# Editing a nanobody against ribosome-binding factor A

The target is ribosome-binding factor A from a Deltaproteobacteria bacterium.

Target sequence: MHPYRRADRVAPLIQGEIARMLERGELHDPRLKKITITRVAMTDDLKLAKVYFSLIGVAAEVEEAKKGLASAKGLIKKSIGRNVYLRYVPEVEFHHDKGLEYSQRVDDLIKKIHEQDEHNPENK

Starting nanobody, numbered sequentially along its chain: EVQLVESGGGQVETGGSLRLSCQASGSILGLILTAWFRQRPGKEREFVATIIGAGGYTTYGSSVKGRFTISRDNAKSTVYLQMNSLKPEDTAVYYCYALKGNRDSWGQGTQVTVSS

In silico complex, binder last:
């Protein structure tokens, strides 16, 4: 199956660019340390990118991540403009990907991660 | 769905080192996390180490902290487990694990045997 929509071809490129910025530490915001960009949805005219993120953490951490992403929006758009070859840099919206449900094994892993976070001074 | 293939297992003497590799299908930057678990003889599968998010936050199980290091090479879509100061108690099948969206994936495992 071959997609004919340019938006479907561009969205993964935007997702990859934002993920690389996070991986390289280019955003310099500790509130974004544990997030993952799970998908990007583009409008057909390529003027808007809806960027979905997930975070393994409590509700307060999700709210702080939203603030961090909002603060980083300008830098993110600038990087998209430089590294994703589009005629116009799209407007960017950030959305929490709320629909994820995890198996018991993942829930157990999440609990162990939170226990280690409480005892790891590098994460505080 | 992410396909995971482990390698690097084998036999090593107490105090030795091994590096396990886990090759993932596709990019690992979009994964919510990747992790290593192990199953020791007669025991249930237990957590070893994980890398979370695109920023690469790491944490470890208490029995391996300070001896094992999880890392990744995003260009190669590979996750590593460097195991140093190995003990006979580290003898196990080691499994690579990935979470993408709400779906988990497991590798088939690689055997590590630490002799006295």
């Amino acid at each position: 199956m071959h997609p004919y929509r340019r938006a479907d071809r561009v969205a993964p490129l935007i997702q990859g660019e934002i993920a690389r910025m996070l991986e390289r530490g280019e955003l310099h915001d500790p509130r974004l340390k544990k997030i993952t960009i799970t998908r990007v949805a583009m409008t057909d005219d390529l003027k808007l990118a809806k960027v979905y993120f997930s975070l393994i953490g409590v509700a307060a951490e999700v709210e702080e991540a939203k603030k961090g992403l909002a603060s980083a929006k300008g830098l993110i758009k600038k990087s998209i403009g430089r590294n994703v070859y589009l005629r116009y840099v799209p407007e960017v919206e950030f959305h929490h990907d709320k629909g994820l449900e995890y198996s018991q094994r993942v829930d157990d892993l999440i609990k162990k991660i939170h226990e280690q976070d409480e005892h790891n001074p590098e994460n505080k | 769905e992410v396909q995971l293939v482990e390698s690097g297992g084998g036999q090593v003497e107490t105090g030795g080192s091994l590096r396990l590799s886990c090759q993932a299908s596709g990019s690992i930057l979009g994964l919510i996390l990747t992790a290593w678990f192990r199953q020791r003889p007669g025991k249930e599968r237990e957590f070893v180490a994980t890398i979370i998010g695109a920023g690469g936050y790491t944490t470890y199980g208490s029995s391996v902290k300070g001896r094992f290091t999880i890392s990744r090479d995003n260009a190669k879509s590979t996750v590593y487990l460097q195991m140093n100061s190995l003990k006979p108690e580290d003898t196990a099948v080691y499994y690579c694990y990935a979470l993408k969206g709400n779906r988990d994936s497991w590798g088939q495992g690689t055997q590590v045997t630490v002799s006295s």

The structures and binding effects described here may be plausible, but all are computed rather than measured.

## Candidate 1: I32T

The binder's I32, in CDR1, rests against target residues S54, I56 and Y102. With threonine in its place, the candidate scores below the starting design, which remains the running best. No reliable binding pose emerges. Threonine is smaller and more polar, so it probably covers this largely hydrophobic patch less well.

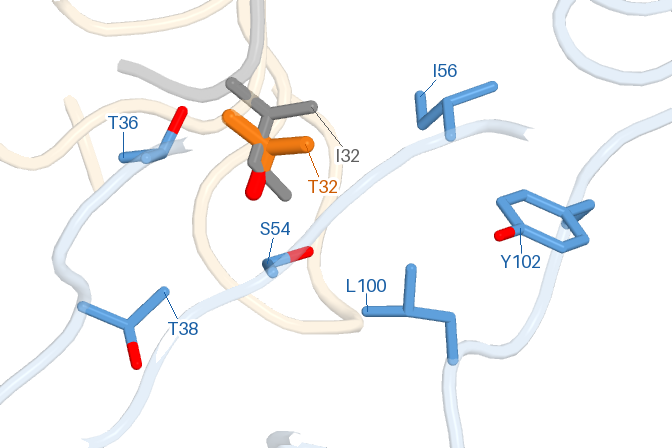
I32T, with the old side chain in gray, the new one in orange and target residues, including S54, I56 and Y102, in blue. Here and below, any dashes link polar atoms that lie close in one sampled model; the text goes by what most predictions agree on, which may be fewer bonds.

## Candidate 2: G101F

In CDR3, G101 only grazes the target's L100 and Y102. Substituting phenylalanine is expected to reduce affinity, and the edit is dropped. The new contacts are uncertain, but a rigid, nonpolar ring may be hard to accommodate here.

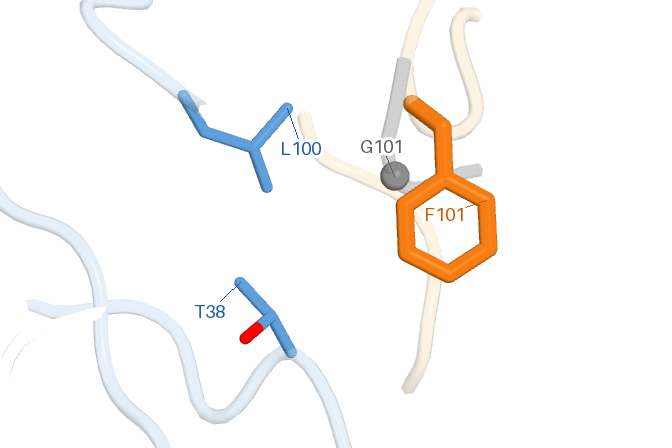
G101F beside target residues T38 and L100.

## Candidate 3: L29Q

L29 in CDR1 lies against A19, R20 and E23 on a target helix. When it becomes glutamine, the modelled interaction gets weaker. The candidate cannot be placed with confidence, though an amide plausibly suits alanine and the carbon stems of the charged residues less well than leucine does.

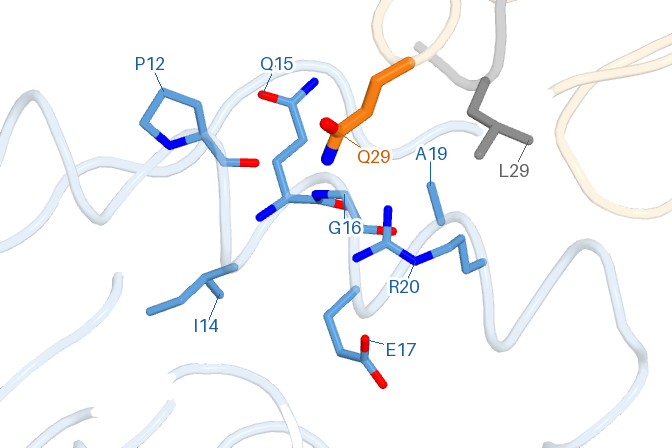
L29Q, laid onto the earlier design's pose, near target residues G16, A19 and R20.

## Candidate 4: T59R

This edit puts arginine at CDR2 position 59, where threonine contacts the target's I113. The candidate scores below the running best. Its pose is unresolved, so a mismatch between the long, charged side chain and its hydrophobic neighbor is only a possible explanation.

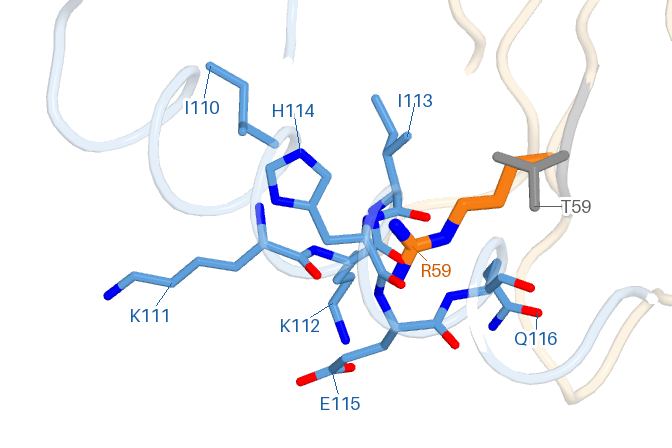
T59R, overlaid on the earlier pose, with target residues K112, I113 and Q116.

## Candidate 5: I52Y and Y57E

Both edits fall in CDR2. I52 touches the target's I113, while Y57 lies against K33, K34, D117 and N123 and hydrogen-bonds to D117. The pair is expected to reduce affinity, and it yields no dependable pose. Tyrosine may crowd position 52, or glutamate may be repelled by D117 despite the nearby lysines. The two effects cannot be separated.

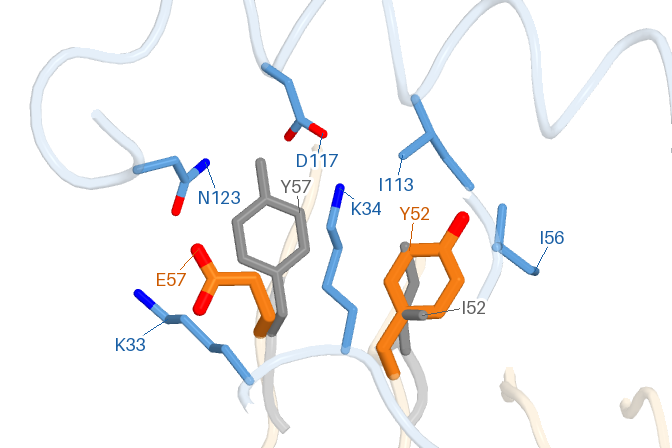
I52Y and Y57E on the earlier pose, among target residues K33, K34, I113 and D117.

## Candidate 6: T34V and G101F

The binder's T34, in CDR1, has no consistent target contact. Its change to valine accompanies G101F, where glycine skims the target's L100 and Y102. The modelled interaction gets weaker, and the binding geometry is uncertain. Since G101F is unfavorable alone, this says little about T34V.

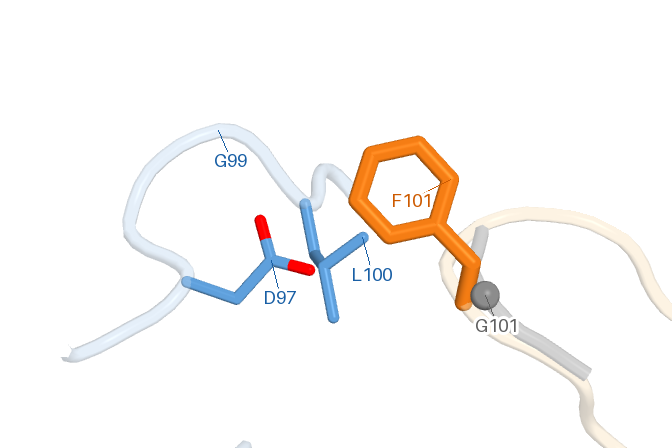
G101F on the earlier pose, near target residues D97, G99 and L100.

## Candidate 7: G30T and Y57R

G30 in CDR1 brushes the target's Q15, T36 and I37, and Y57 in CDR2 sits against K33, K34, D117 and N123. With threonine and arginine at these positions, the candidate scores below the running best. There is no trustworthy pose to inspect. Repulsion between arginine and the two lysines is plausible, but the branched threonine could also fit poorly.

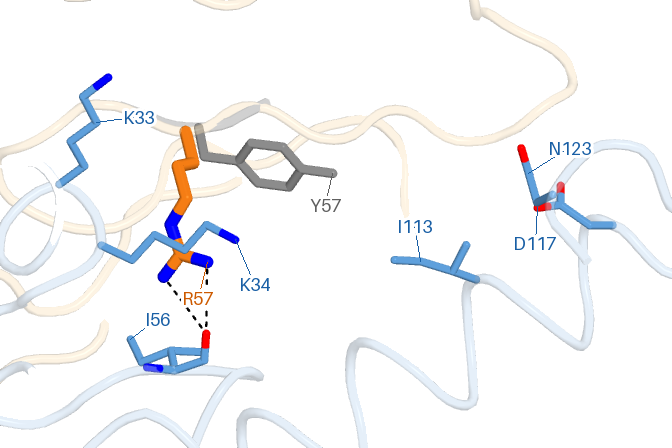
Y57R with target residues K33, K34, D117 and N123.

## Candidate 8: G55D

In CDR2, G55 makes only glancing contact with the target's L22, E23, K33 and I35. Aspartate here is expected to reduce affinity, so the starting design is still the running best. The new side chain cannot be located reliably, but its negative charge may sit badly near E23 or the hydrophobic L22.

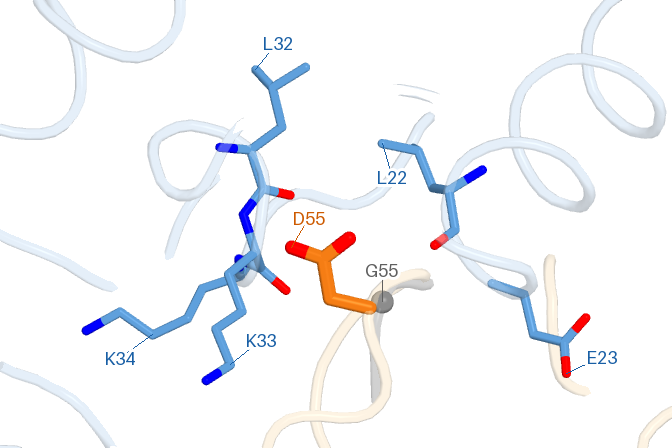
G55D, overlaid on the earlier pose, near target residues L22, E23 and K33.

## Candidate 9: I52Q and G101N

Amide side chains replace I52 in CDR2, which contacts the target's I113, and G101 in CDR3, which grazes L100 and Y102. The modelled interaction gets stronger, and both edits enter the running best.

Q52 now lies against the target's K34 and I56 and hydrogen-bonds to the backbone of I56. N101 only skims T38, G99 and L100. Elsewhere, the binder's I32 gains the target's T38, Y97 replaces L99 against the target's V106, and L29 loses the target's R20. The new hydrogen bond is a likely contributor, since it could anchor CDR2 to a target loop, but neither edit is tested alone.

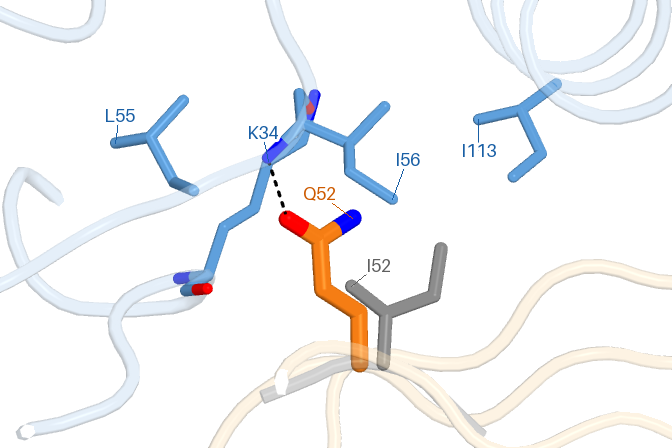
I52Q with target residues K34, L55, I56 and I113.

## Candidate 10: Q52R and Y57F

In CDR2, Q52 hydrogen-bonds to the target's I56 backbone, and Y57 does so to D117 while resting on K33 and K34. Changing them to arginine and phenylalanine gives a candidate that scores below the running best.

R52 forms a salt bridge with D117, but gives up the backbone bond and brings its positive charge close to K34. F57 touches K34 and N123 but has no hydroxyl to offer D117. The salt bridge apparently fails to repay these combined costs.

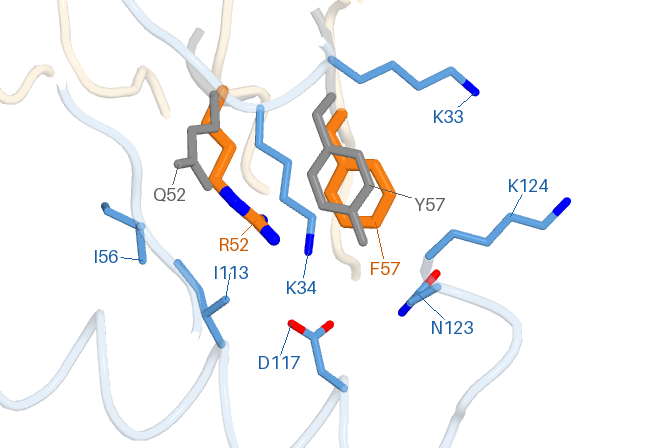
Q52R and Y57F among target residues K34, I56, D117 and N123.

## Candidate 11: G30Y

Tyrosine replaces G30 in CDR1, which lightly touches the target's Q15, T36 and I37. The edit is expected to enhance affinity and is carried forward.

Y30 lies against Q15, G16 and A19 on the target helix. Nearby, the binder's L29 and I32 gain contacts with the target's E23 and T36 respectively, although N102 leaves the target's L100. Glycine and alanine make a shallow patch on a helix, which a flat aromatic ring probably covers well. Here the gain belongs to a single edit.

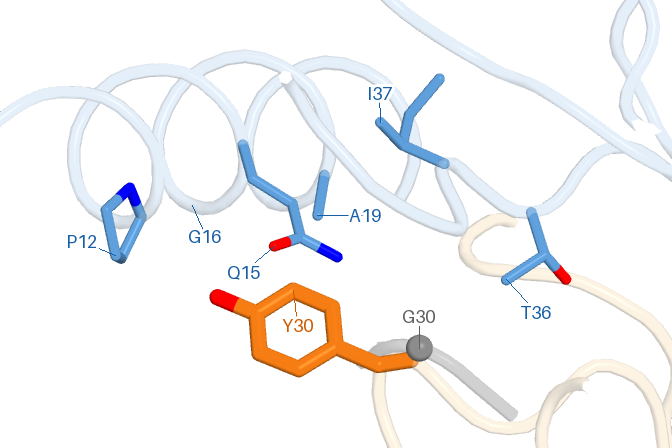
G30Y beside target residues Q15, G16 and A19.

## Candidate 12: Y30S and Q52I

Y30 in CDR1 covers the target's Q15, G16 and A19, and Q52 in CDR2 engages K34 and I56. With serine at the first position and the original isoleucine at the second, the modelled interaction gets much weaker.

S30 hardly reaches the target. I52 contacts K34 and I113, but its side chain cannot form a hydrogen bond. The binder's I32 also loses the target's T36 and T38. The large drop probably reflects removing two anchors at once, though their shares are unknown.

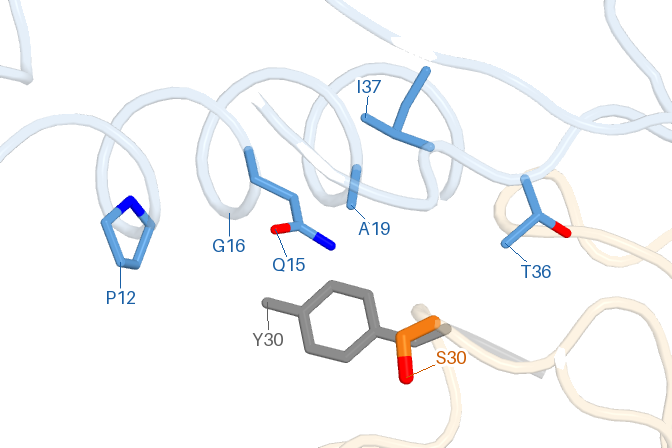
Y30S with target residues Q15, A19, T36 and I37.

## Candidate 13: G55A and N101R

G55 in CDR2 just reaches the target's L22, E23, K33 and I35, and N101 in CDR3 brushes T38 and L100. With alanine and arginine, the candidate scores above the running best and replaces it.

A55 settles against the target's K33. R101 lies along T38 and forms a salt bridge with D97, despite approaching the positive R39. The binder's D104 also gains a hydrogen bond to the target's S103 backbone. A small, neutral group may fit at 55 where aspartate does not, and flexible arginine can pair with a charge as phenylalanine cannot. Either edit, or both, could supply the gain.

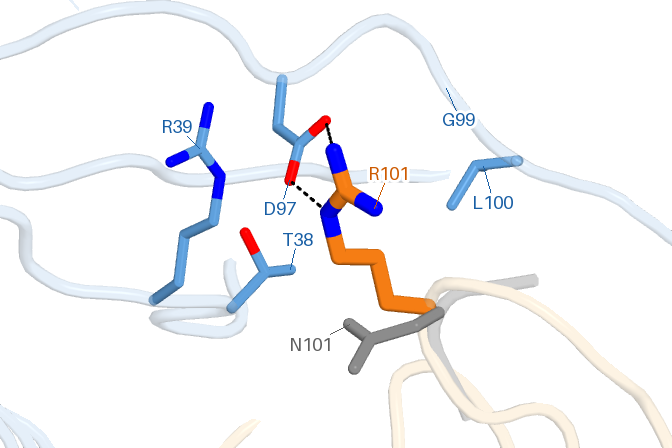
N101R with target residues T38, R39 and D97.

## Candidate 14: Q52L and Y57S

These CDR2 edits replace Q52, which contacts the target's K34 and I56, and Y57, which now rests on K33, K34 and N123. Together they are expected to reduce affinity, and neither is kept.

L52 touches K34 and I113 but lacks the bond to I56. S57 hydrogen-bonds to the K33 backbone but loses the packing of the ring. The binder's T59 and L99 gain contacts, while I32 and W106 lose some. The new interactions seem insufficient to replace those of the amide and the ring.

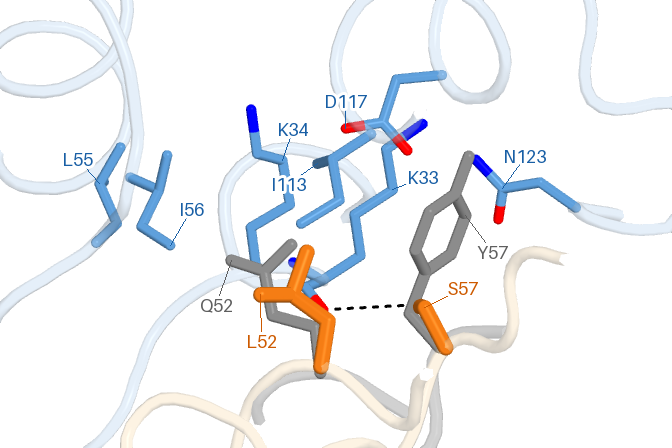
Q52L and Y57S among target residues K33, K34, I56 and I113.

## Candidate 15: T58V and Y97W

T58 in CDR2 grazes the target's N123, and Y97 in CDR3 contacts V106. With valine and tryptophan, the candidate scores about level with the running best, which stays unchanged.

V58 remains peripheral. W97 meets the target's L109 instead of V106, while the binder's framework residue F47 shifts from L109 to I113 and Q116. Packing along this helix appears to be redistributed without a net benefit.

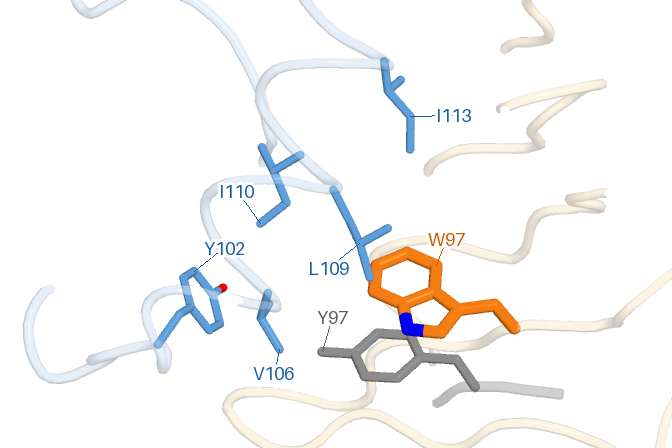
Y97W with target residues V106, L109 and I113.

## Candidate 16: T50H and G53L

In CDR2, T50 rests on the target's L109, and G53 skims K34, I35 and T36. Enlarging them to histidine and leucine is expected to reduce affinity greatly, and both edits are dropped.

H50 contacts the target's L109 and I113, and L53 reaches L22. However, CDR1 suffers: L31 loses its backbone hydrogen bond to the target's T36, I32 loses its packing on that residue, and Y30 leaves the target's A19. The added bulk may push CDR1 out of position, so that local gains cost contacts elsewhere.

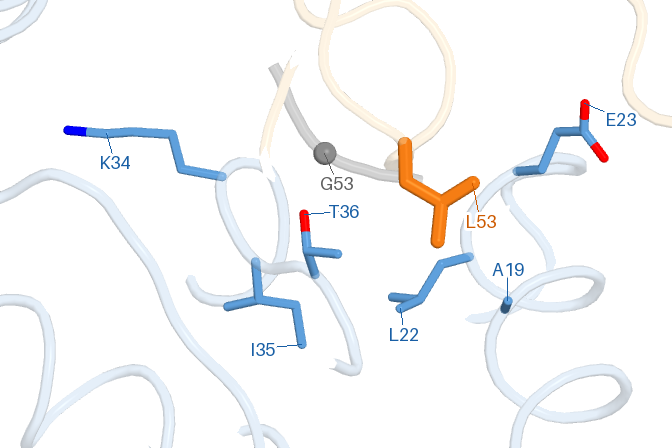
G53L near target residues L22, I35 and T36.

## What this target wants from a binder

The overall best is candidate 13, which carries G30Y, I52Q, G55A and G101R relative to the starting design and scores far above it. Its interface is predicted with confidence.

Final sequence: EVQLVESGGGQVETGGSLRLSCQASGSILYLILTAWFRQRPGKEREFVATIQGAAGYTTYGSSVKGRFTISRDNAKSTVYLQMNSLKPEDTAVYYCYALKRNRDSWGQGTQVTVSS

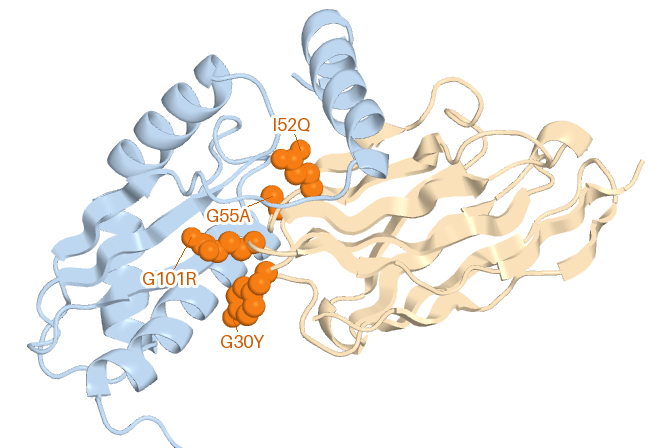
The final complex, with the target in pale blue, the binder in pale orange and the side chains that differ from the start as orange spheres.

In CDR1, the predictions favor leucine at 29 and tyrosine at 30 against the target helix around A19, and hydrophobic isoleucine at 32 against the target's I56. Single edits support each of these choices. The modelled interface also rests on backbone hydrogen bonds from the binder's L31 and A54 to the target's T36 and I35, and on framework aromatics F37, F47 and W106 along the helix bearing V106 and L109.

In the other loops, the predictions favor a neutral amide at 52 that reaches the target's I56 backbone, a small uncharged residue at 55, tyrosine at 57 beside the target's lysines, and arginine at 101 near its D97. These preferences rest mostly on paired edits and are less certain.

The predictions disfavor polar replacements at 29 and 32, aspartate at 55, arginine at 59, phenylalanine at 101, and added bulk at 50 and 53 together.